Interviewer: The target is arabinogalactan endo-beta-1,4-galactanase.

Target sequence: MAVRAKKMGFRIMIDFHYSDSWADPGKQTKPSAWARYDFNGLMKAVYDYTYDVMSGLKANGITPEWVQVGNETNNGMLWEDGRATNSMRNFAWLVNCGHDAVKAVSPQTKVIVHLSNGYDNALYRWIFDGITANGARFDVIACRCILLLRTGRI

Starting minibinder: MRRIRYRRRLVARVDLEDGTIEIYRLRSEEGPPMLMIYMRVSGDIEEARRELIRVLRRVLESESS

Predicted complex (target, then binder):
């Protein structure tokens, strides 16, 4: 399967919404199974879920080139614990749970933090300066579905 | 700043007990073909992993022919 995909030139990207619903800037509802966890439990859930999916894919010869940890996280994710206006630190730490799980399985896979609007400089600065100040690790910043910025100016 | 625009087409949807998996094929004039996998999962990680692998294999087979 993976050999066939690579031979055909397909690249694979996974977008983890980490939500019961399709996540967008106004709706970042926790999965119901995670709703009663404290923050440490939530972090473990993000890590374990991401790790398990990535490990299963790798065991079947599939290595995504890109993984998006969250979707349209304009104000964080996994609300309210990870709502960025409430705690930029919590959001950054949740990003790290996804990032670290991906890298533990596949160090070459690029980890994406995604916002819905790449032309909003104030939003971009607030989120990415904020999570960086709180120790977030990620490889790529993306806006909309597939704006992959190869070079540094944002 | 370099941008690659992709147009997307839904090629698979799987409803899980506690979530949904959607797979889109992305096409662009400048970039290679891509599969974008959106995962929305509430609780059953083993079901989600099993179903993702099953549907992704099917999509890779059908989109490569």
């Amino acid at each position: 399967m993976a050999v066939r995909a690579k031979k055909m030139g397909f690249r694979i990207m996974i977008d983890f919404h980490y939500s019961d619903s399709w996540a967008d800037p106004g709706k970042q509802t926790k999965p119901s199974a995670w709703a009663r966890y404290d923050f440490n439990g939530l972090m473990k859930a993000v890590y374990d879920y991401t790790y398990d999916v990535m490990s299963g894919l790798k065991a079947n010869g599939i290595t995504p080139e890109w993984v998006q940890v969250g979707n349209e996280t304009n104000n964080g994710m996994l609300w309210e614990d990870g709502r960025a206006t409430n705690s930029m630190r919590n959001f950054a730490w949740l990003v790290n749970c996804g990032h670290d799980a991906v890298k533990a399985v596949s160090p070459q896979t690029k980890v994406i933090v995604h916002l819905s609007n790449g032309y909003d400089n104030a939003l971009y600065r607030w989120i990415f300066d904020g999570i960086t100040a709180n120790g977030a690790r990620f490889d790529v910043i993306a806006c909309r579905c597939i704006l992959l910025l190869r070079t540094g100016r944002i | 700043m370099r941008r690659i625009r992709y147009r997307r087409r839904l090629v698979a949807r799987v409803d899980l007990e506690d979530g949904t998996i959607e797979i889109y094929r992305l096409r662009s004039e400048e970039g290679p073909p891509m599969l974008m996998i959106y995962m929305r999962v509430s609780g059953d990680i083993e079901e989600a992993r099993r179903e993702l692998i099953r549907v992704l294999r099917r999509v890779l087979e059908s989109e490569s022919s």

Designer: Every structure and every effect on binding here is computed, a judgment drawn from a predicted interface rather than a measurement.

Interviewer: What happens with L35Q/R40S/I45L in the binder?

Designer: Predicted affinity decreases sharply. On the binder's third strand, which pairs with a target strand, Q35 keeps its backbone hydrogen bonds but loses leucine's contact with target F10. S40 no longer reaches target S21 or W22, and L45, in the helix, loses target D52. Any of these losses could contribute.

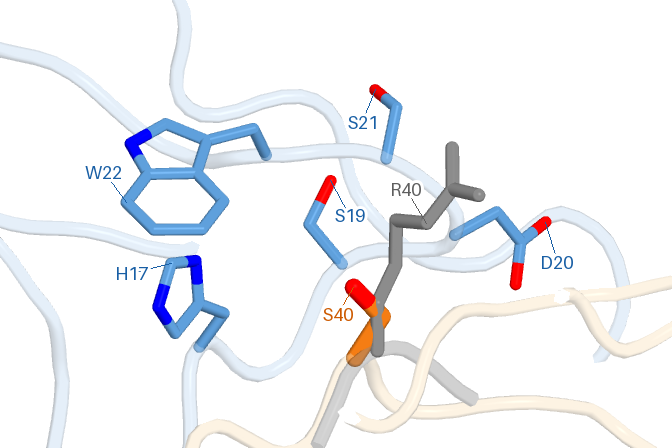
R40S beside target D20, S21 and W22, with the old side chain gray, the new one orange and target residues blue. Dashes in these pictures mark polar contacts in a single prediction; the text counts only contacts that most of the models share.

Interviewer: And L26V/L35M/I45P?

Designer: They are predicted to be tolerated, with no real gain, so the parent stays. V26 loses target I146, and P45 keeps target Y49 but not D52. M35 still lies against target F10, suggesting that another hydrophobic side chain can stand in for leucine.

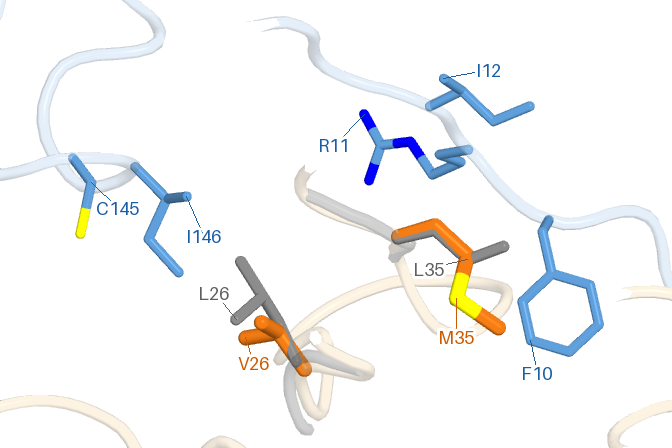
L35M and L26V with target F10, R11 and I146.

Interviewer: What does L56F do in the helix?

Designer: That candidate is predicted to bind far more weakly. Leucine touches target I62, and the ring adds target A5 and I12. However, binder R49 loses its salt bridge to target D52, and binder I53 leaves target G56. The extra bulk may unseat the helix.

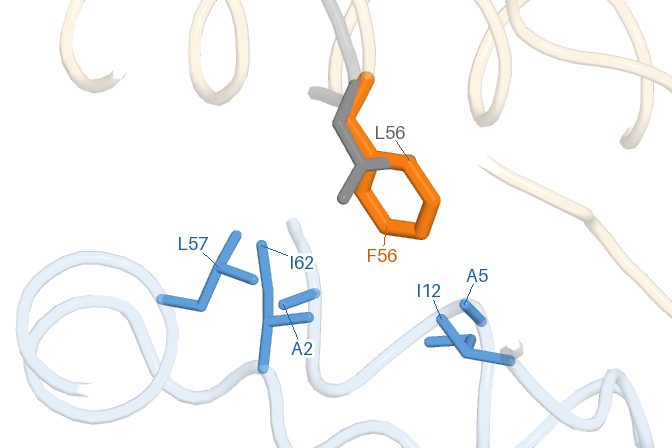
L56F among target A5, I12 and I62.

Interviewer: How about I37M, on the pairing strand?

Designer: It comes out behind in the prediction. Methionine keeps the backbone bonds to target M13 and D15 and the contact with I14, though binder M39 loses I14. The contacts explain little, but a beta-branched side chain like isoleucine may support the strand better.

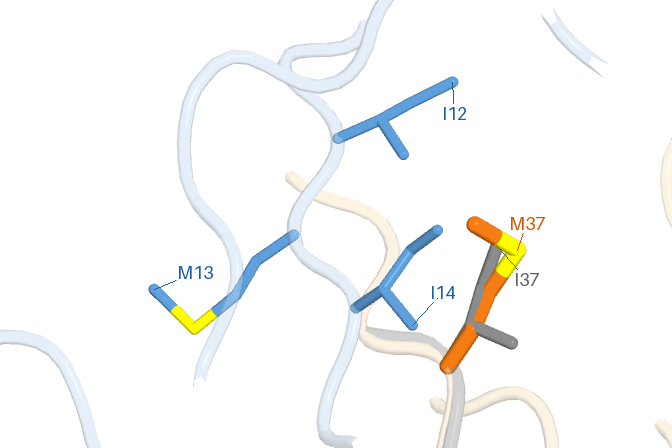
I37M beside target I12, M13 and I14.

Interviewer: What comes of E22Y/I53V/E63D?

Designer: Together they are predicted to be very damaging. Y22 still meets target W22, and D63 keeps target F10 while adding M8. The shorter V53 retains target N60 but loses G56. That might loosen the helix, although no single mutation can be blamed.

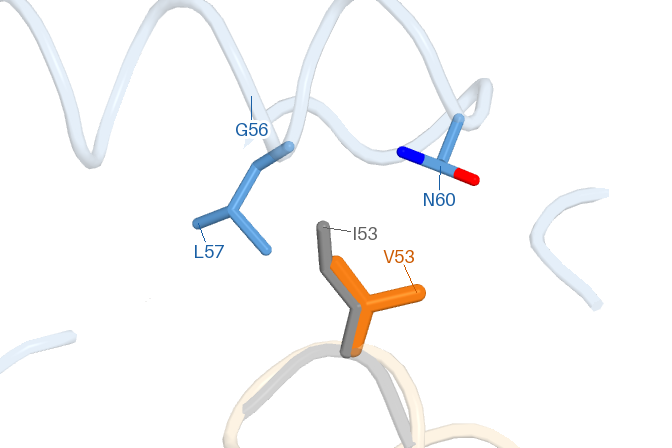
I53V near target G56, L57 and N60.

Interviewer: And I37M/L52S/L56G?

Designer: This set is expected to reduce affinity greatly. No reliable bound structure emerges, so the new contacts are unknown. In the parent, L52 and L56 rest against target L57 and I62. Serine and glycine remove that hydrophobic surface, and glycine may also destabilize the helix.

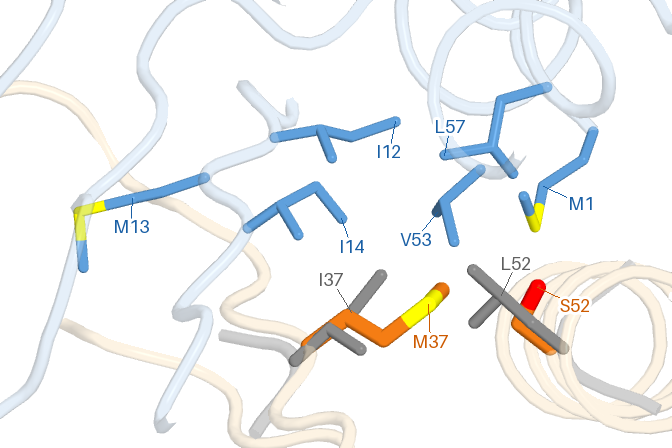
I37M and L52S with target I14, V53 and L57.

Interviewer: What about I53E?

Designer: Predicted affinity decreases. Isoleucine spans G56 and N60 on a target helix, whereas glutamate touches only G56. A charged group is probably a poor match for the surface that the target's glycine leaves open.

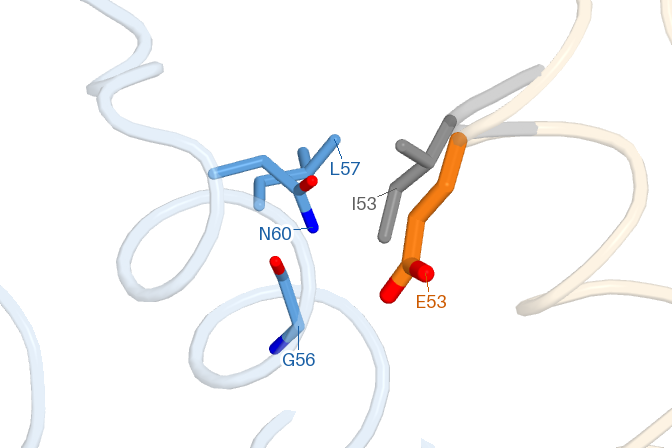
I53E facing target G56, L57 and N60.

Interviewer: How does R40M fare?

Designer: It is expected to enhance affinity, and this candidate becomes the parent. Arginine's hydrogen bond to the backbone of target D20 disappears, while methionine keeps target S21 and W22 and adds H17. An uncharged, flexible chain may fit against those rings well enough to outweigh the lost bond.

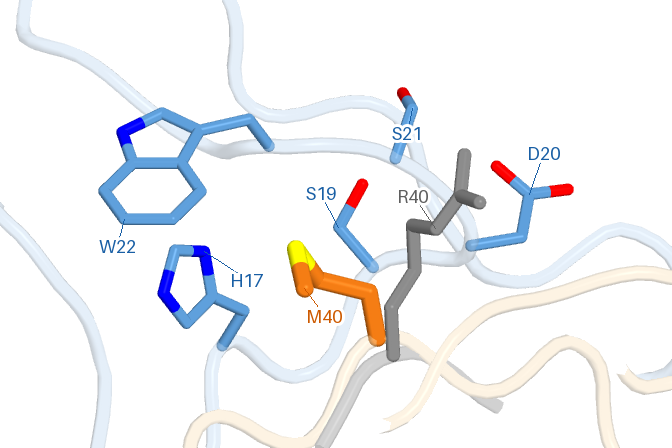
R40M with target H17, D20, S21 and W22.

Interviewer: What does I37V/Y38H/I45F do to that parent?

Designer: The candidate is predicted to bind more tightly, so all three mutations carry forward. V37 preserves the strand pairing and the contact with target I14. H38 lies against target D15 and W22 as tyrosine does, but also hydrogen-bonds to D15 and H17. F45 keeps target Y49 and trades D52 for A33 and W34, an aromatic setting suited to its ring. The binder shifts, and its R49 gives up the salt bridge. This candidate alone cannot divide the credit.

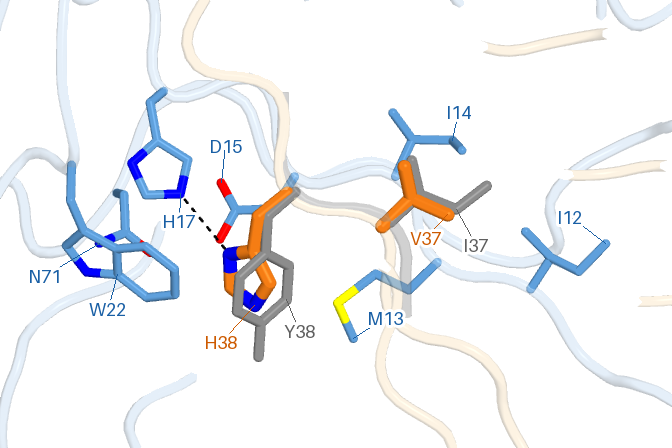
Y38H and I37V with target I14, D15, H17 and W22.

Interviewer: What about E30D/L35A/M39D?

Designer: They come out far behind in the prediction. Loop position 30 makes no lasting contact either way. A35 loses target F10, and D39 loses target I14 and V53, despite gaining a hydrogen bond to target Y49. Placing a charge among hydrophobic residues is plausibly costly, as is shortening position 35.

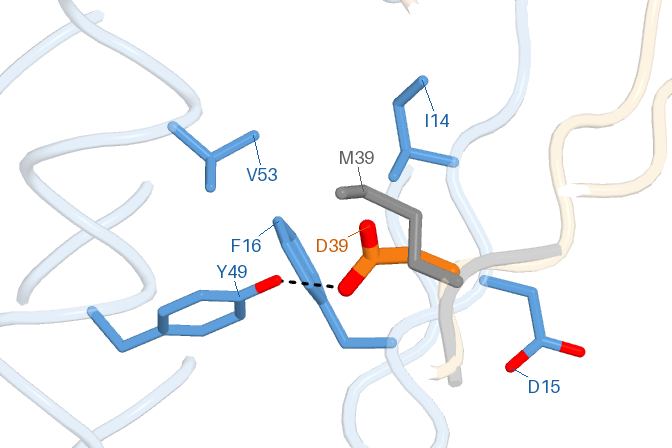
M39D among target I14, F16, Y49 and V53.

Interviewer: And P32Q, in the loop before the pairing strand?

Designer: Predicted affinity is essentially unchanged, and the parent stays. Glutamine keeps proline's contact with target R11 and adds a hydrogen bond to it. Such a bond may gain little if water can supply the same thing.

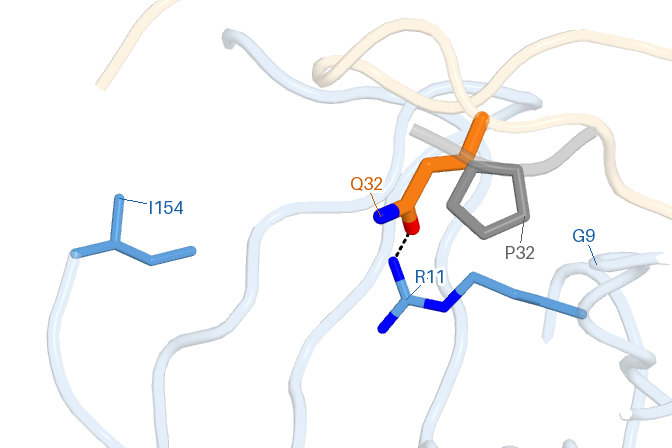
P32Q near target G9 and R11.

Interviewer: What happens with V37I/H38Y/M40R?

Designer: Restoring these starting residues is expected to reduce affinity. I37 and R40 touch the same target residues as valine and methionine, but Y38 lacks histidine's hydrogen bonds to target D15 and H17. Binder S42 also loses hydrogen bonds to target S32. The salt bridge from binder R49 returns, apparently without compensating.

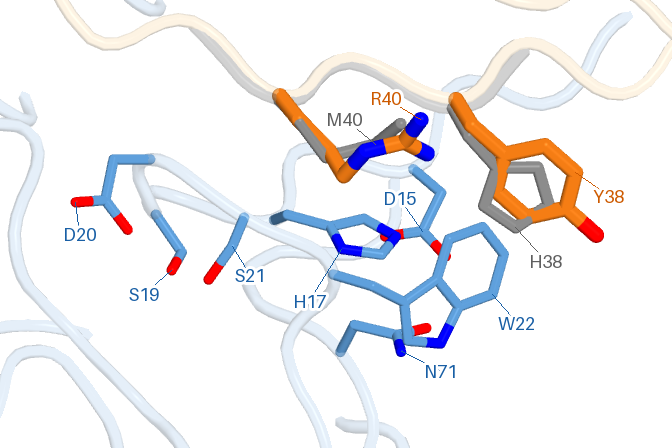
M40R and H38Y with target D15, H17, S21 and W22.

Interviewer: And G31A/V37I/H38Y?

Designer: This candidate is predicted to bind more weakly, even with M40 retained. Neither residue at loop position 31 holds a steady contact, and I37 mirrors valine's contacts. Y38 touches target D15, H17 and W22 without hydrogen-bonding to them, which again points toward position 38 without isolating it.

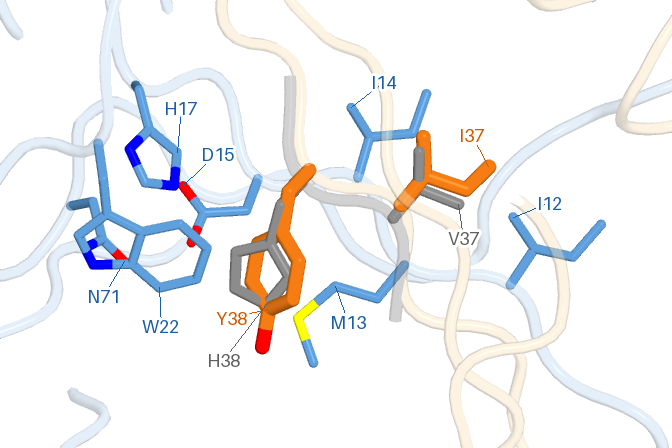
H38Y and V37I with target I14, D15, H17 and W22.

Interviewer: What does R57Q do?

Designer: It is predicted to be tolerated, leaving the parent in place. Arginine hydrogen-bonds to target N60, while glutamine only grazes target N60 and I62. That bond from the binder's helix seems dispensable.

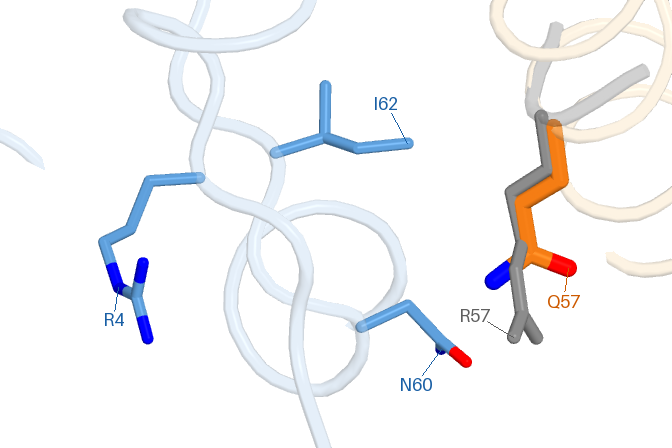
R57Q near target R4, N60 and I62.

Interviewer: How about I4F/M39F/V59R?

Designer: Predicted affinity decreases steeply. F4 merely brushes target C145 to L147, and position 59 has no stable contact before or after. F39 keeps target F16 and V53 but exchanges I14 for Y49. A rigid ring may fit less well than methionine, though the other mutations could also disturb the binder's fold.

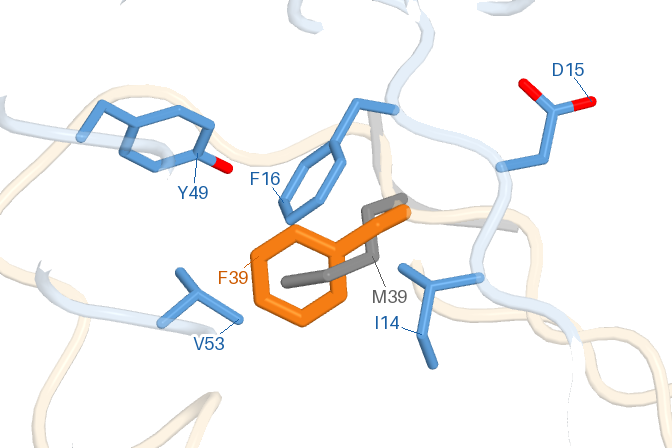
M39F among target I14, F16, Y49 and V53.

Interviewer: What about H38F?

Designer: It is predicted to be damaging. Phenylalanine still contacts target D15 and W22, but cannot make histidine's hydrogen bonds to D15 and H17, and the binder shifts. As a lone mutation, it gives the clearest evidence for histidine. Tyrosine lacks those bonds too, so well-placed polar ring atoms probably matter.

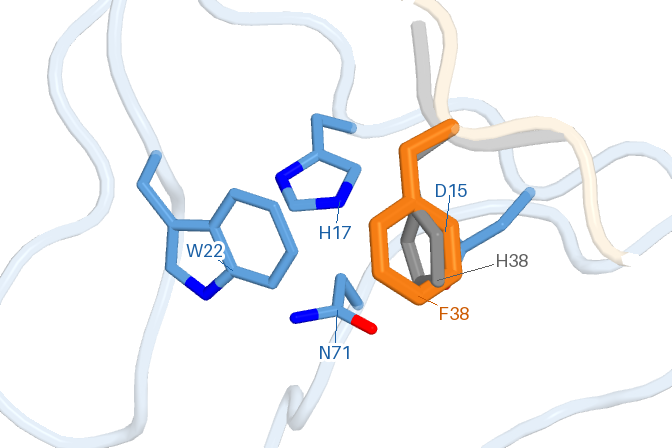
H38F beside target D15, H17 and W22.

Interviewer: And I53L?

Designer: It comes out behind in the prediction. Leucine keeps target G56 and N60 and adds L57, so the local contacts do not explain the drop. Farther off, binder M39 loses target I14 and binder S42 loses backbone bonds to target S32. Isoleucine's particular shape may seat the helix better.

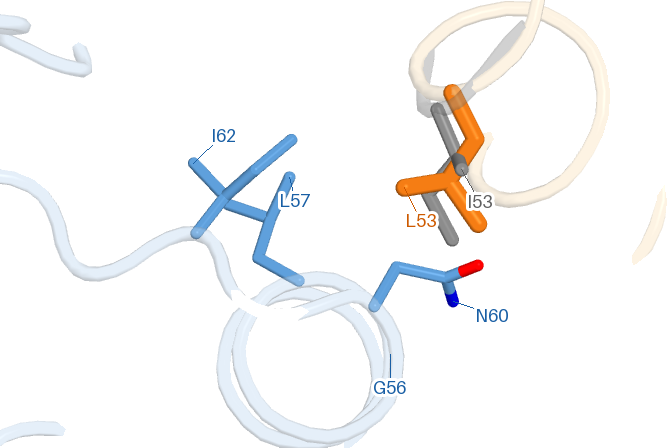
I53L facing target G56, L57 and N60.

Interviewer: What does Y6E do?

Designer: The prediction shows no meaningful change, so the parent stays. Neither side chain at this loop position makes sustained contact with the target, which probably explains why a new charge matters so little.

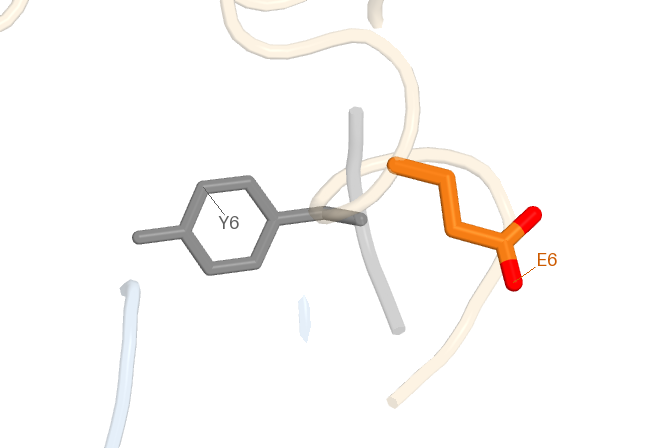
Y6E with the old binder laid onto the new pose and no target residue close enough to draw.

Interviewer: Which design is best overall?

Designer: The one carrying I37V/Y38H/R40M/I45F. It is predicted to bind far more tightly than the starting design, with a confidently modelled interface.

Final sequence: MRRIRYRRRLVARVDLEDGTIEIYRLRSEEGPPMLMVHMMVSGDFEEARRELIRVLRRVLESESS

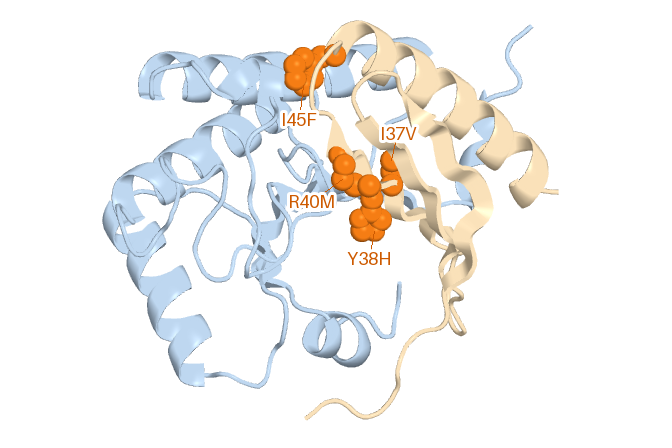
The final complex, with the target pale blue, the binder pale orange and side chains that differ from the start as orange spheres.

Interviewer: What does this target want from a binder?

Designer: The predictions favor a strand, binder positions 33 to 41, whose backbone pairs with the target from R11 to S19. Along it they favor leucine or methionine at 35 against target F10, a beta-branched residue at 37, and histidine at 38 to hydrogen-bond with target D15 and H17. Methionine suits both 39, among target I14, F16 and V53, and 40, beside target W22.

In the helix, the best design sets F45 against target W34 and Y49, I53 across target G56 and N60, and L52 and L56 against target L57 and I62. Positions 6, 32 and 57 appear more forgiving.

The predictions argue against methionine at 37, phenylalanine at 38 or 56, and glutamate or leucine at 53. Less certainly, since the mutations come in groups, they disfavor small or polar residues at 35, charge or a ring at 39, and stripping away the helix's leucines. Fit appears to matter more than simply adding contacts.